User: My target is the bacterial UPF0336 protein ART_2179, and my starting design is a 92-residue minibinder.

Target: MTINPELQGRSYALSDPYSVGRESVRDFAKAVKATNAAHFDVAAAQNMGHADLVAPPTYAIIVAQRADALLINDPESGIDFSRVVHAEQRFTHHRPIVAGDELLAELHVDTVRGMGGGAMITTRAEISTVDGVAVATTVSAILVRGEGQ

Starting binder: RRLFSAEVEEDDDGNYTITFRINVTPDIELQDIKDFAEEYNEDGYPVPSNVDPDMKLTIVVDETDDGLDVTFVAVDKDGNGYNAIAKVYRPQ

Predicted starting complex, target first:
């Protein structure tokens, strides 16, 4: 299956918000080996001025991945997930993600560049609260390897 | 020569940008990724950063059924974490 160059410029939006739960924040923090007490202990987070547990900055990827699934499951995409290598991930944050947040994501396929039977694809997820307040932008560059044709 | 890199920058408005890279080539072997992580972790990788010029990146590699989970661990002088995980799937 070949990558569809018409993907460039498409967007995919979550229909329902993602609810940030305390256990999700704790589990992610543990999985990424973060150590700040504010990721695990509500009192510690509140002492720093947050309403509840603060997620590690890269937690935004959890929300972005919900939108990524829409691209990957798009039958027109031609992406073979087993051939993907994440080459770059970039996170820009406007405010911390905190347990209790209700977040929406809109994924944009910014570029699709063919290379040697495969493609380099850049996606951008704009993450906001349900009230429209910008929270984070994630950018992923993925290399989808070709089958040797 | 550096397989892993990270960069952390905060702007004047308090927004911050975090970038992680695995500088792979199409022919990289999963064992190379493991070997590079072990080689560099004793000293740490420099993280160019305006929030903590002494911040170091360490890499934890965990093998999974379908490849590797590569964890980027960077913690600044105040204990703020800029950690992420990336997946590298086994070729074929």
């Amino acid at each position: 299956m070949t990558i569809n160059p018409e993907l460039q410029g498409r967007s995919y939006a979550l229909s329902d918000p993602y609810s940030v739960g305390r256990e999700s924040v704790r589990d992610f923090a543990k999985a990424v080996k973060a150590t700040n007490a504010a990721h695990f202990d509500v009192a510690a987070a509140q002492n720093m001025g947050h309403a509840d547990l603060v997620a590690p900055p890269t937690y935004a990827i959890i929300v972005a991945q919900r939108a990524d699934a829409l691209l990957i499951n798009d039958p027109e995409s031609g992406i073979d997930f087993s051939r993907v290598v994440h080459a770059e991930q970039r996170f820009t944050h406007h405010r911390p993600i905190v347990a209790g947040d209700e977040l929406l994501a809109e994924l944009h396929v910014d570029t699709v560049r063919g290379m040697g039977g495969g493609a380099m694809i850049t996606t951008r997820a704009e993450i906001s609260t349900v009230d429209g307040v910008a929270v984070a932008t994630t950018v992923s560059a993925i290399l989808v390897r070709g089958e040797g044709q | 020569r550096r397989l892993f890199s990270a960069e952390v920058e905060e702007d004047d408005d308090g927004n911050y940008t975090i970038t992680f890279r695995i500088n792979v080539t199409p022919d990289i072997e999963l064992q190379d990724i493991k070997d590079f992580a072990e080689e560099y972790n004793e000293d740490g990788y420099p993280v160019p950063s305006n929030v903590d010029p002494d911040m170091k990146l360490t890499i934890v590699v965990d093998e999974t059924d379908d490849g590797l989970d590569v964890t980027f661990v960077a913690v600044d002088k105040d204990g703020n974490g800029y950690n992420a995980i990336a997946k590298v799937y086994r070729p074929q």

How does it sit?

Model: The binder's second strand pairs, backbone to backbone, with the target strand running from Ala87 to His93. Binder Ile18 and Phe20 rest against target Phe91, while the binder's fifth strand meets target Val32, Thr58, Phe81 and Val84. All structures and binding outcomes here come from computed models of the complex, not from measurements.

User: Binder Pro91 lies in a loop against target Arg145. Is the interaction likely to be reinforced by P91E?

Model: No, it is predicted to stay as is. Glu91 forms a salt bridge with target Arg83, perhaps just making up for the lost packing. The start remains the baseline.

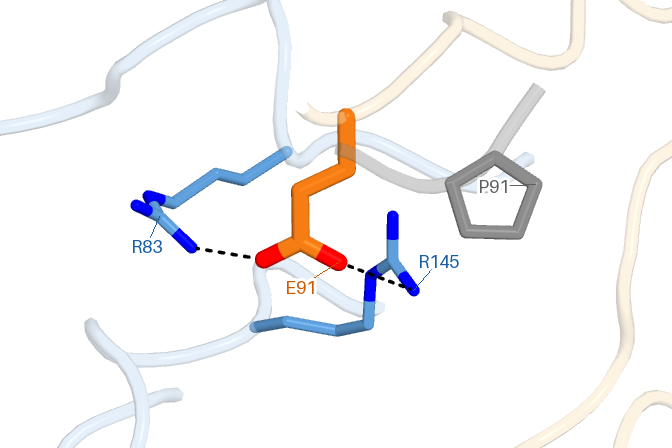
P91E beside target Arg83 and Arg145, with the old side chain gray, the new one orange and target residues blue. Each close-up shows one of several predicted models, with close polar atoms joined by dashes; only those that persist from model to model count as bonds in the text.

User: Binder Ala86, in the fifth strand, has no steady target contact. How would A86M change engagement?

Model: It greatly strengthens predicted engagement. Met86 lies across target His86, Ala87 and Glu88, so its long, flexible side chain probably covers surface that alanine cannot reach. The backbone of binder Asp78 and Gly79 also gains hydrogen bonds to target Asn36. This mutant becomes the baseline.

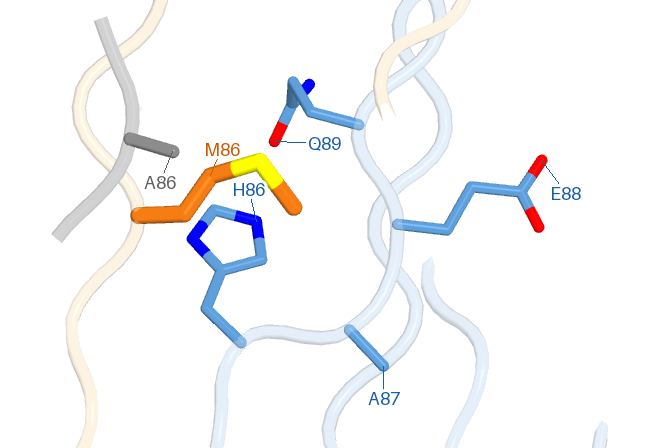
A86M with target His86, Ala87, Glu88 and Gln89.

User: Binder Ile18 touches target Pro57, Thr58 and Phe91, and binder Lys87 pairs its backbone with target His86. Tell me plainly whether I18A with K87Y helps or harms binding.

Model: It harms predicted binding, so neither swap is kept. Both positions retain their backbone bonds, and Tyr87 adds a hydrogen bond to target Gln65, but Ala18 loses the isoleucine's packing. That loss of nonpolar contact may be the cost, though the paired swaps cannot be separated.

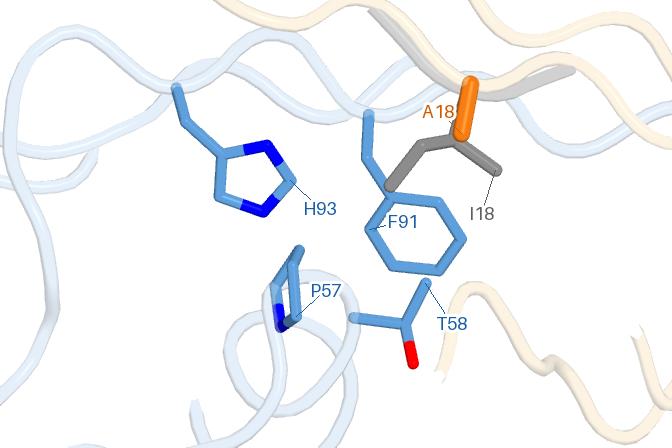
I18A with target Pro57, Thr58, Phe91 and His93.

User: Binder Met86 covers target His86, Ala87 and Glu88. Characterise the binding outcome of M86T.

Model: Impaired binding is predicted. Thr86 hydrogen-bonds to target His86, but the short, branched side chain seems unable to replace methionine's broad contact. Met86 stays.

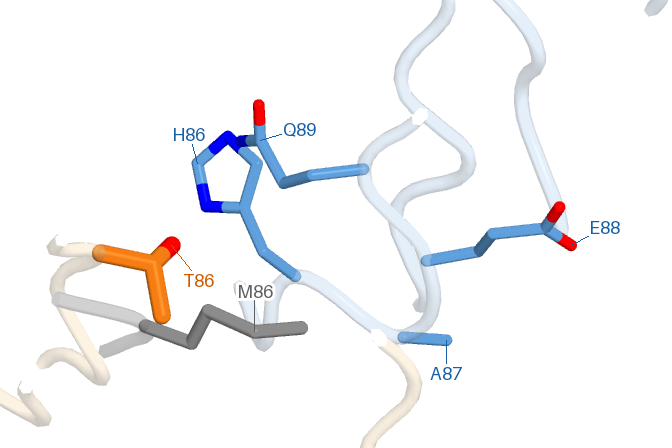
M86T with target His86, Ala87, Glu88 and Gln89.

User: Binder Lys87 holds target His86 through the backbone. If we make K87W, do we lose affinity?

Model: Yes, predicted affinity falls, and Lys87 stays. Trp87 keeps the backbone bond and leans on target His86, but binder Asp78 and Gly79 lose their bonds to target Asn36. The bulky ring may shift how this binder sits.

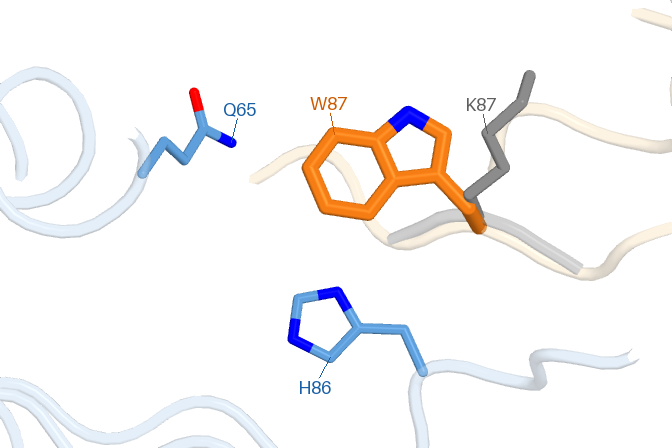
K87W with target Gln65 and His86.

User: Binder Tyr16 shares a backbone bond with target His93, and Met86 spans target His86 to Glu88. Will Y16F with M86S let the binder engage more strongly?

Model: No, far less strongly in the model, so the baseline holds. Phe16 keeps the backbone bond, while Ser86 trades methionine's packing for a hydrogen bond to the backbone of target His86. As with threonine, a small polar residue seems a poor substitute, although Y16F may contribute.

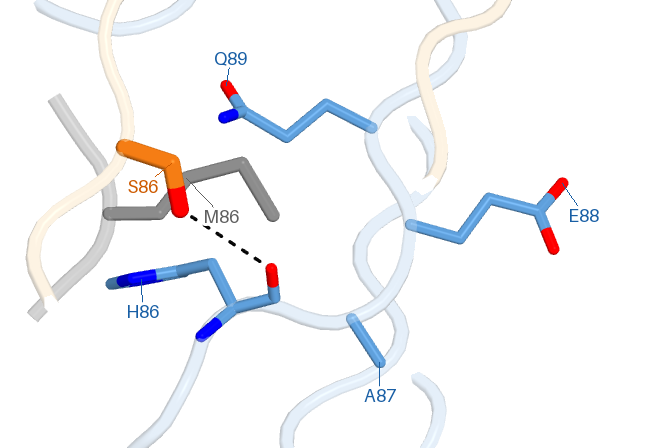
M86S with target His86, Ala87, Glu88 and Gln89.

User: Binder Phe20 rests on target Phe91, and loop residue Gly79 makes backbone bonds with target Thr35 and Asn36. Are F20S and G79M likely to reinforce the interaction?

Model: No, they are predicted to undermine it severely, and both are dropped. Ser20 retains its backbone bond to target Gln89 but loses the packing, and Met79 only grazes the target loop. Losing either the aromatic ring or glycine's backbone freedom could explain it.

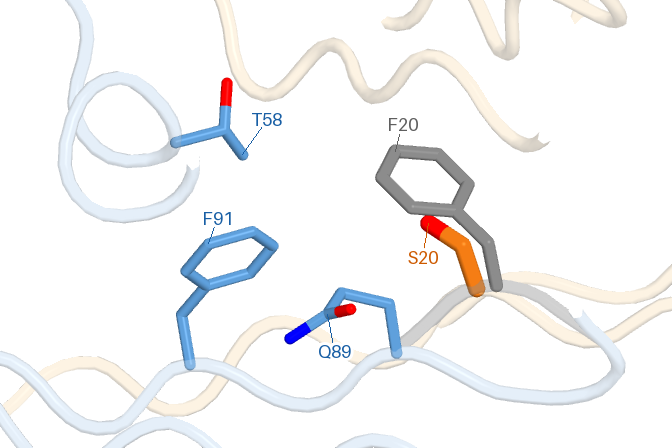
F20S with target Thr58, Gln89 and Phe91.

User: Binder Phe20 contacts target Phe91, while binder Ala84 just brushes target Gln89 and Phe91. How would F20Y with A84S change engagement?

Model: It weakens modelled engagement, leaving the baseline in place. Ser84 meets target Thr58, but Tyr20 no longer rests on Phe91. Both swaps add hydroxyls, which may be costly to bury beside that nonpolar ring.

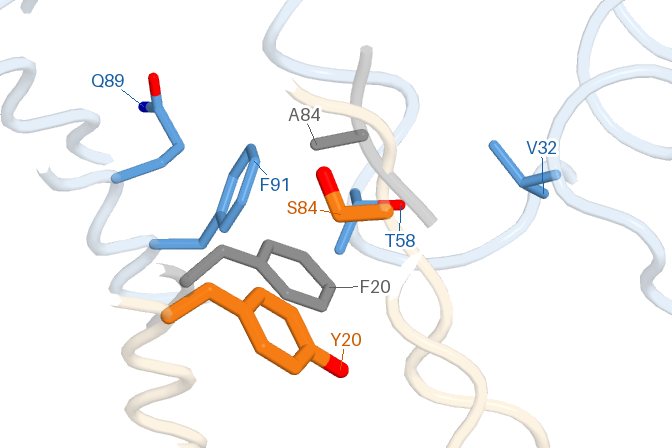
F20Y and A84S with target Val32, Thr58, Gln89 and Phe91.

User: Binder Tyr16 pairs with target His93, and loop residue Gly81 skims target Val32, Ala34 and Pro56 to Thr58. Plainly, does Y16L with G81D help or harm?

Model: It helps predicted binding, and both swaps join the baseline. Leu16 keeps the pairing and reaches target Pro57. Asp81 sits against target Ala34 and hydrogen-bonds to His39 and the backbone of Thr35 and Asn36. Its carboxylate plausibly anchors the loop, but either swap could carry the gain.

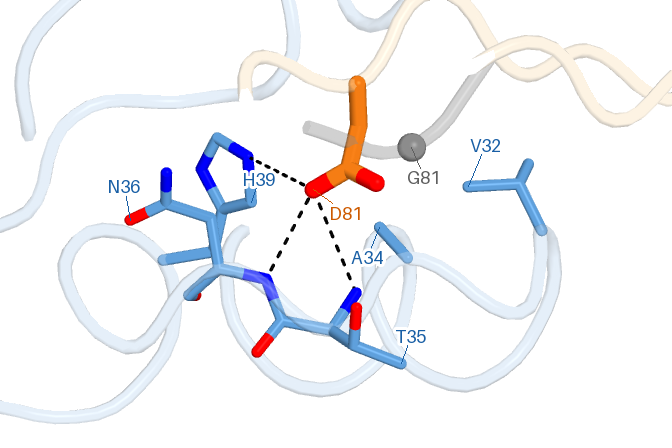
G81D with target Val32, Ala34, Thr35, Asn36 and His39.

User: Binder Asn15 hydrogen-bonds to target His94, and binder Tyr89 lies against target Ser82 and Val84. Characterise the outcome of N15Y with Y89A.

Model: Predicted binding is essentially unchanged, as is the baseline. Tyr15 replaces the hydrogen bond with packing. Ala89 touches target Arg83 and Val84 and keeps its backbone bonds to Val84 and Arg145, suggesting that the backbone matters more here than the ring.

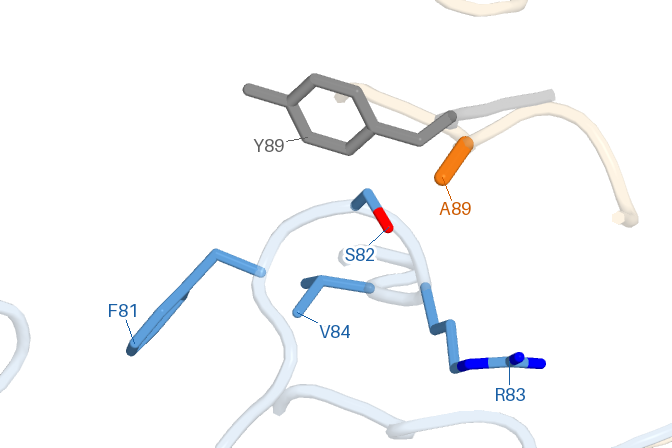
Y89A with target Phe81, Ser82, Arg83 and Val84.

User: Given binder Asn15's bond to target His94, do we lose affinity with N15D?

Model: No, computed affinity is kept. The similarly shaped Asp15 preserves that bond and also presses against His94, so it probably does much the same job. The baseline keeps Asn15.

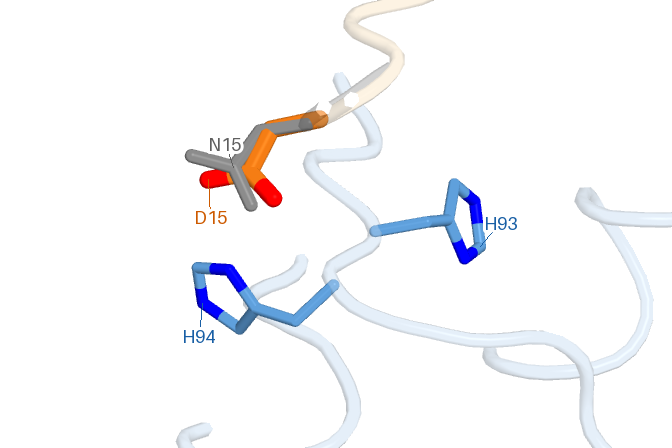
N15D with target His93 and His94.

User: Binder Phe36, in the first helix, has no lasting target contact, and Ala84 now touches target Thr58. Will F36A with A84F let the binder engage more strongly?

Model: Yes, more strongly by prediction, making this mutant the baseline. Phe84 nestles among target Thr58, Ile61, His86, Gln89 and Phe91, apparently filling space that alanine leaves open. Some packing by binder Leu16, Ile18 and Met86 is lost. Ala36 makes no steady contact either, so A84F is the likelier cause, though it is not isolated.

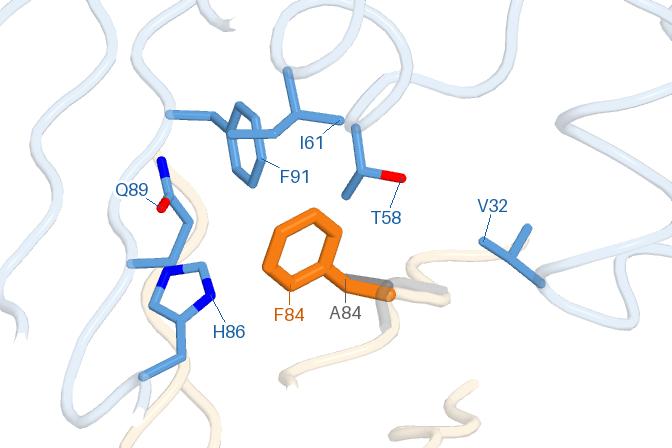
A84F with target Val32, Thr58, Ile61, His86, Gln89 and Phe91.

User: Binder Lys87 still pairs with target His86. On this baseline, is K87W likely to reinforce the interaction?

Model: No, it is expected to stay about the same, so Lys87 remains. Trp87 again leans on His86, binder Thr19 gains contact with target Arg90, and Asp81 loses its bond to target His39. The swap's effect seems to depend on its surroundings, and the contacts do not clearly explain why.

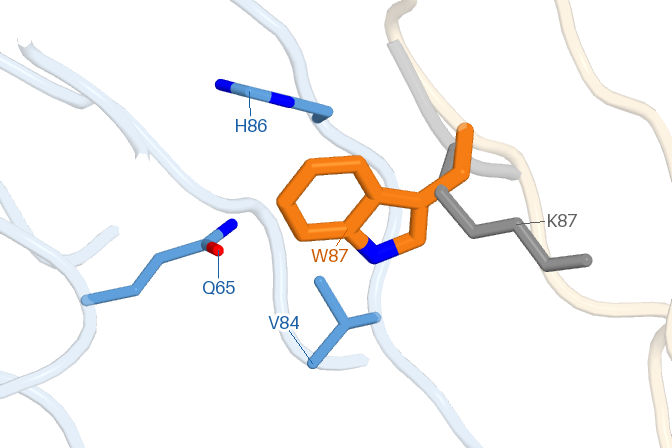
K87W with target Gln65, Val84 and His86.

User: Binder Phe84 touches target Thr58, Ile61, His86, Gln89 and Phe91. How would F84L change engagement?

Model: It leaves predicted engagement about level. Leu84 reaches all of those except His86, suggesting that nonpolar bulk matters more than aromaticity. The baseline keeps Phe84.

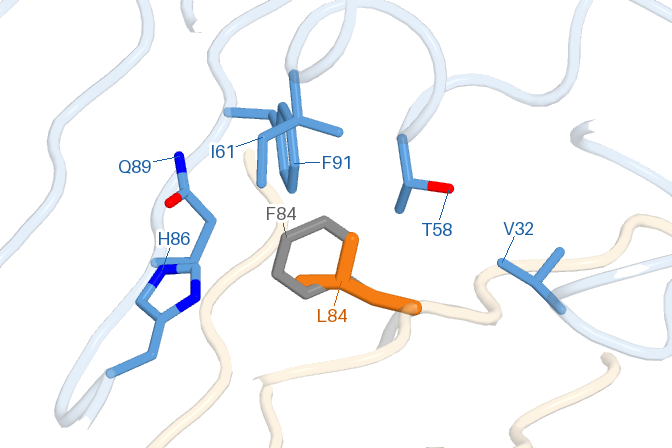
F84L with target Val32, Thr58, Ile61, His86, Gln89 and Phe91.

User: Binder Thr19 rests on target Glu88, and binder Arg90, in a loop, hardly reaches target Ser82 and Arg145. Tell me plainly whether T19L with R90W helps or harms.

Model: Neither, really, in the prediction, so neither is carried forward. Leu19 spans target Glu88 and Arg90, and Trp90 lies against target Arg145. Binder Arg21, Val24 and Thr71 lose packing, which may offset those additions.

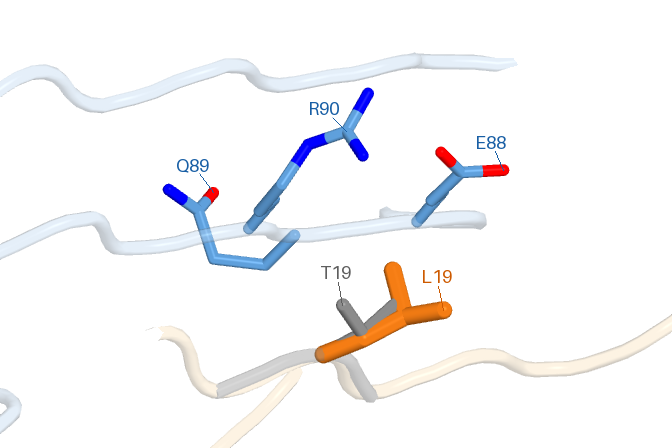
T19L with target Glu88, Gln89 and Arg90.

User: Which design ranks best overall?

Model: The one carrying Y16L, F36A, G81D, A84F and A86M. Its interface is modelled with confidence, and it is predicted to bind far better than the start.

Final binder: RRLFSAEVEEDDDGNLTITFRINVTPDIELQDIKDAAEEYNEDGYPVPSNVDPDMKLTIVVDETDDGLDVTFVAVDKDGNDYNFIMKVYRPQ

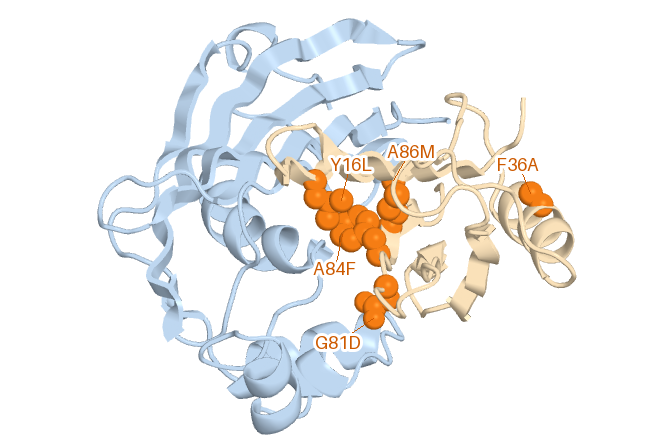
The final complex, with the target pale blue, the binder pale orange and side chains that differ from the start as orange spheres.

User: What does this target want from a binder?

Model: The predictions favor backbone pairing on both sides of the target's strand: binder positions 16 to 22 along target Ala87 to His93, and binder 87 and 89 against target His86 and Val84.

Among binder side chains, the clearest preference is for a long, nonpolar methionine at 86. Paired swaps also point to phenylalanine or leucine at 84, and to keeping Ile18 and Phe20 near target Pro57 and Phe91. Aspartate at 81, facing target Ala34 and His39, is favored together with leucine at 16.

Binder positions 15, 19, 89, 90 and 91 tolerate the swaps tried, while large aromatics at 87 bring no predicted gain. The models disfavor small polar residues at 86, along with mutants that shrink 18, add hydroxyls at 20 and 84, or replace Gly79 while shrinking 20.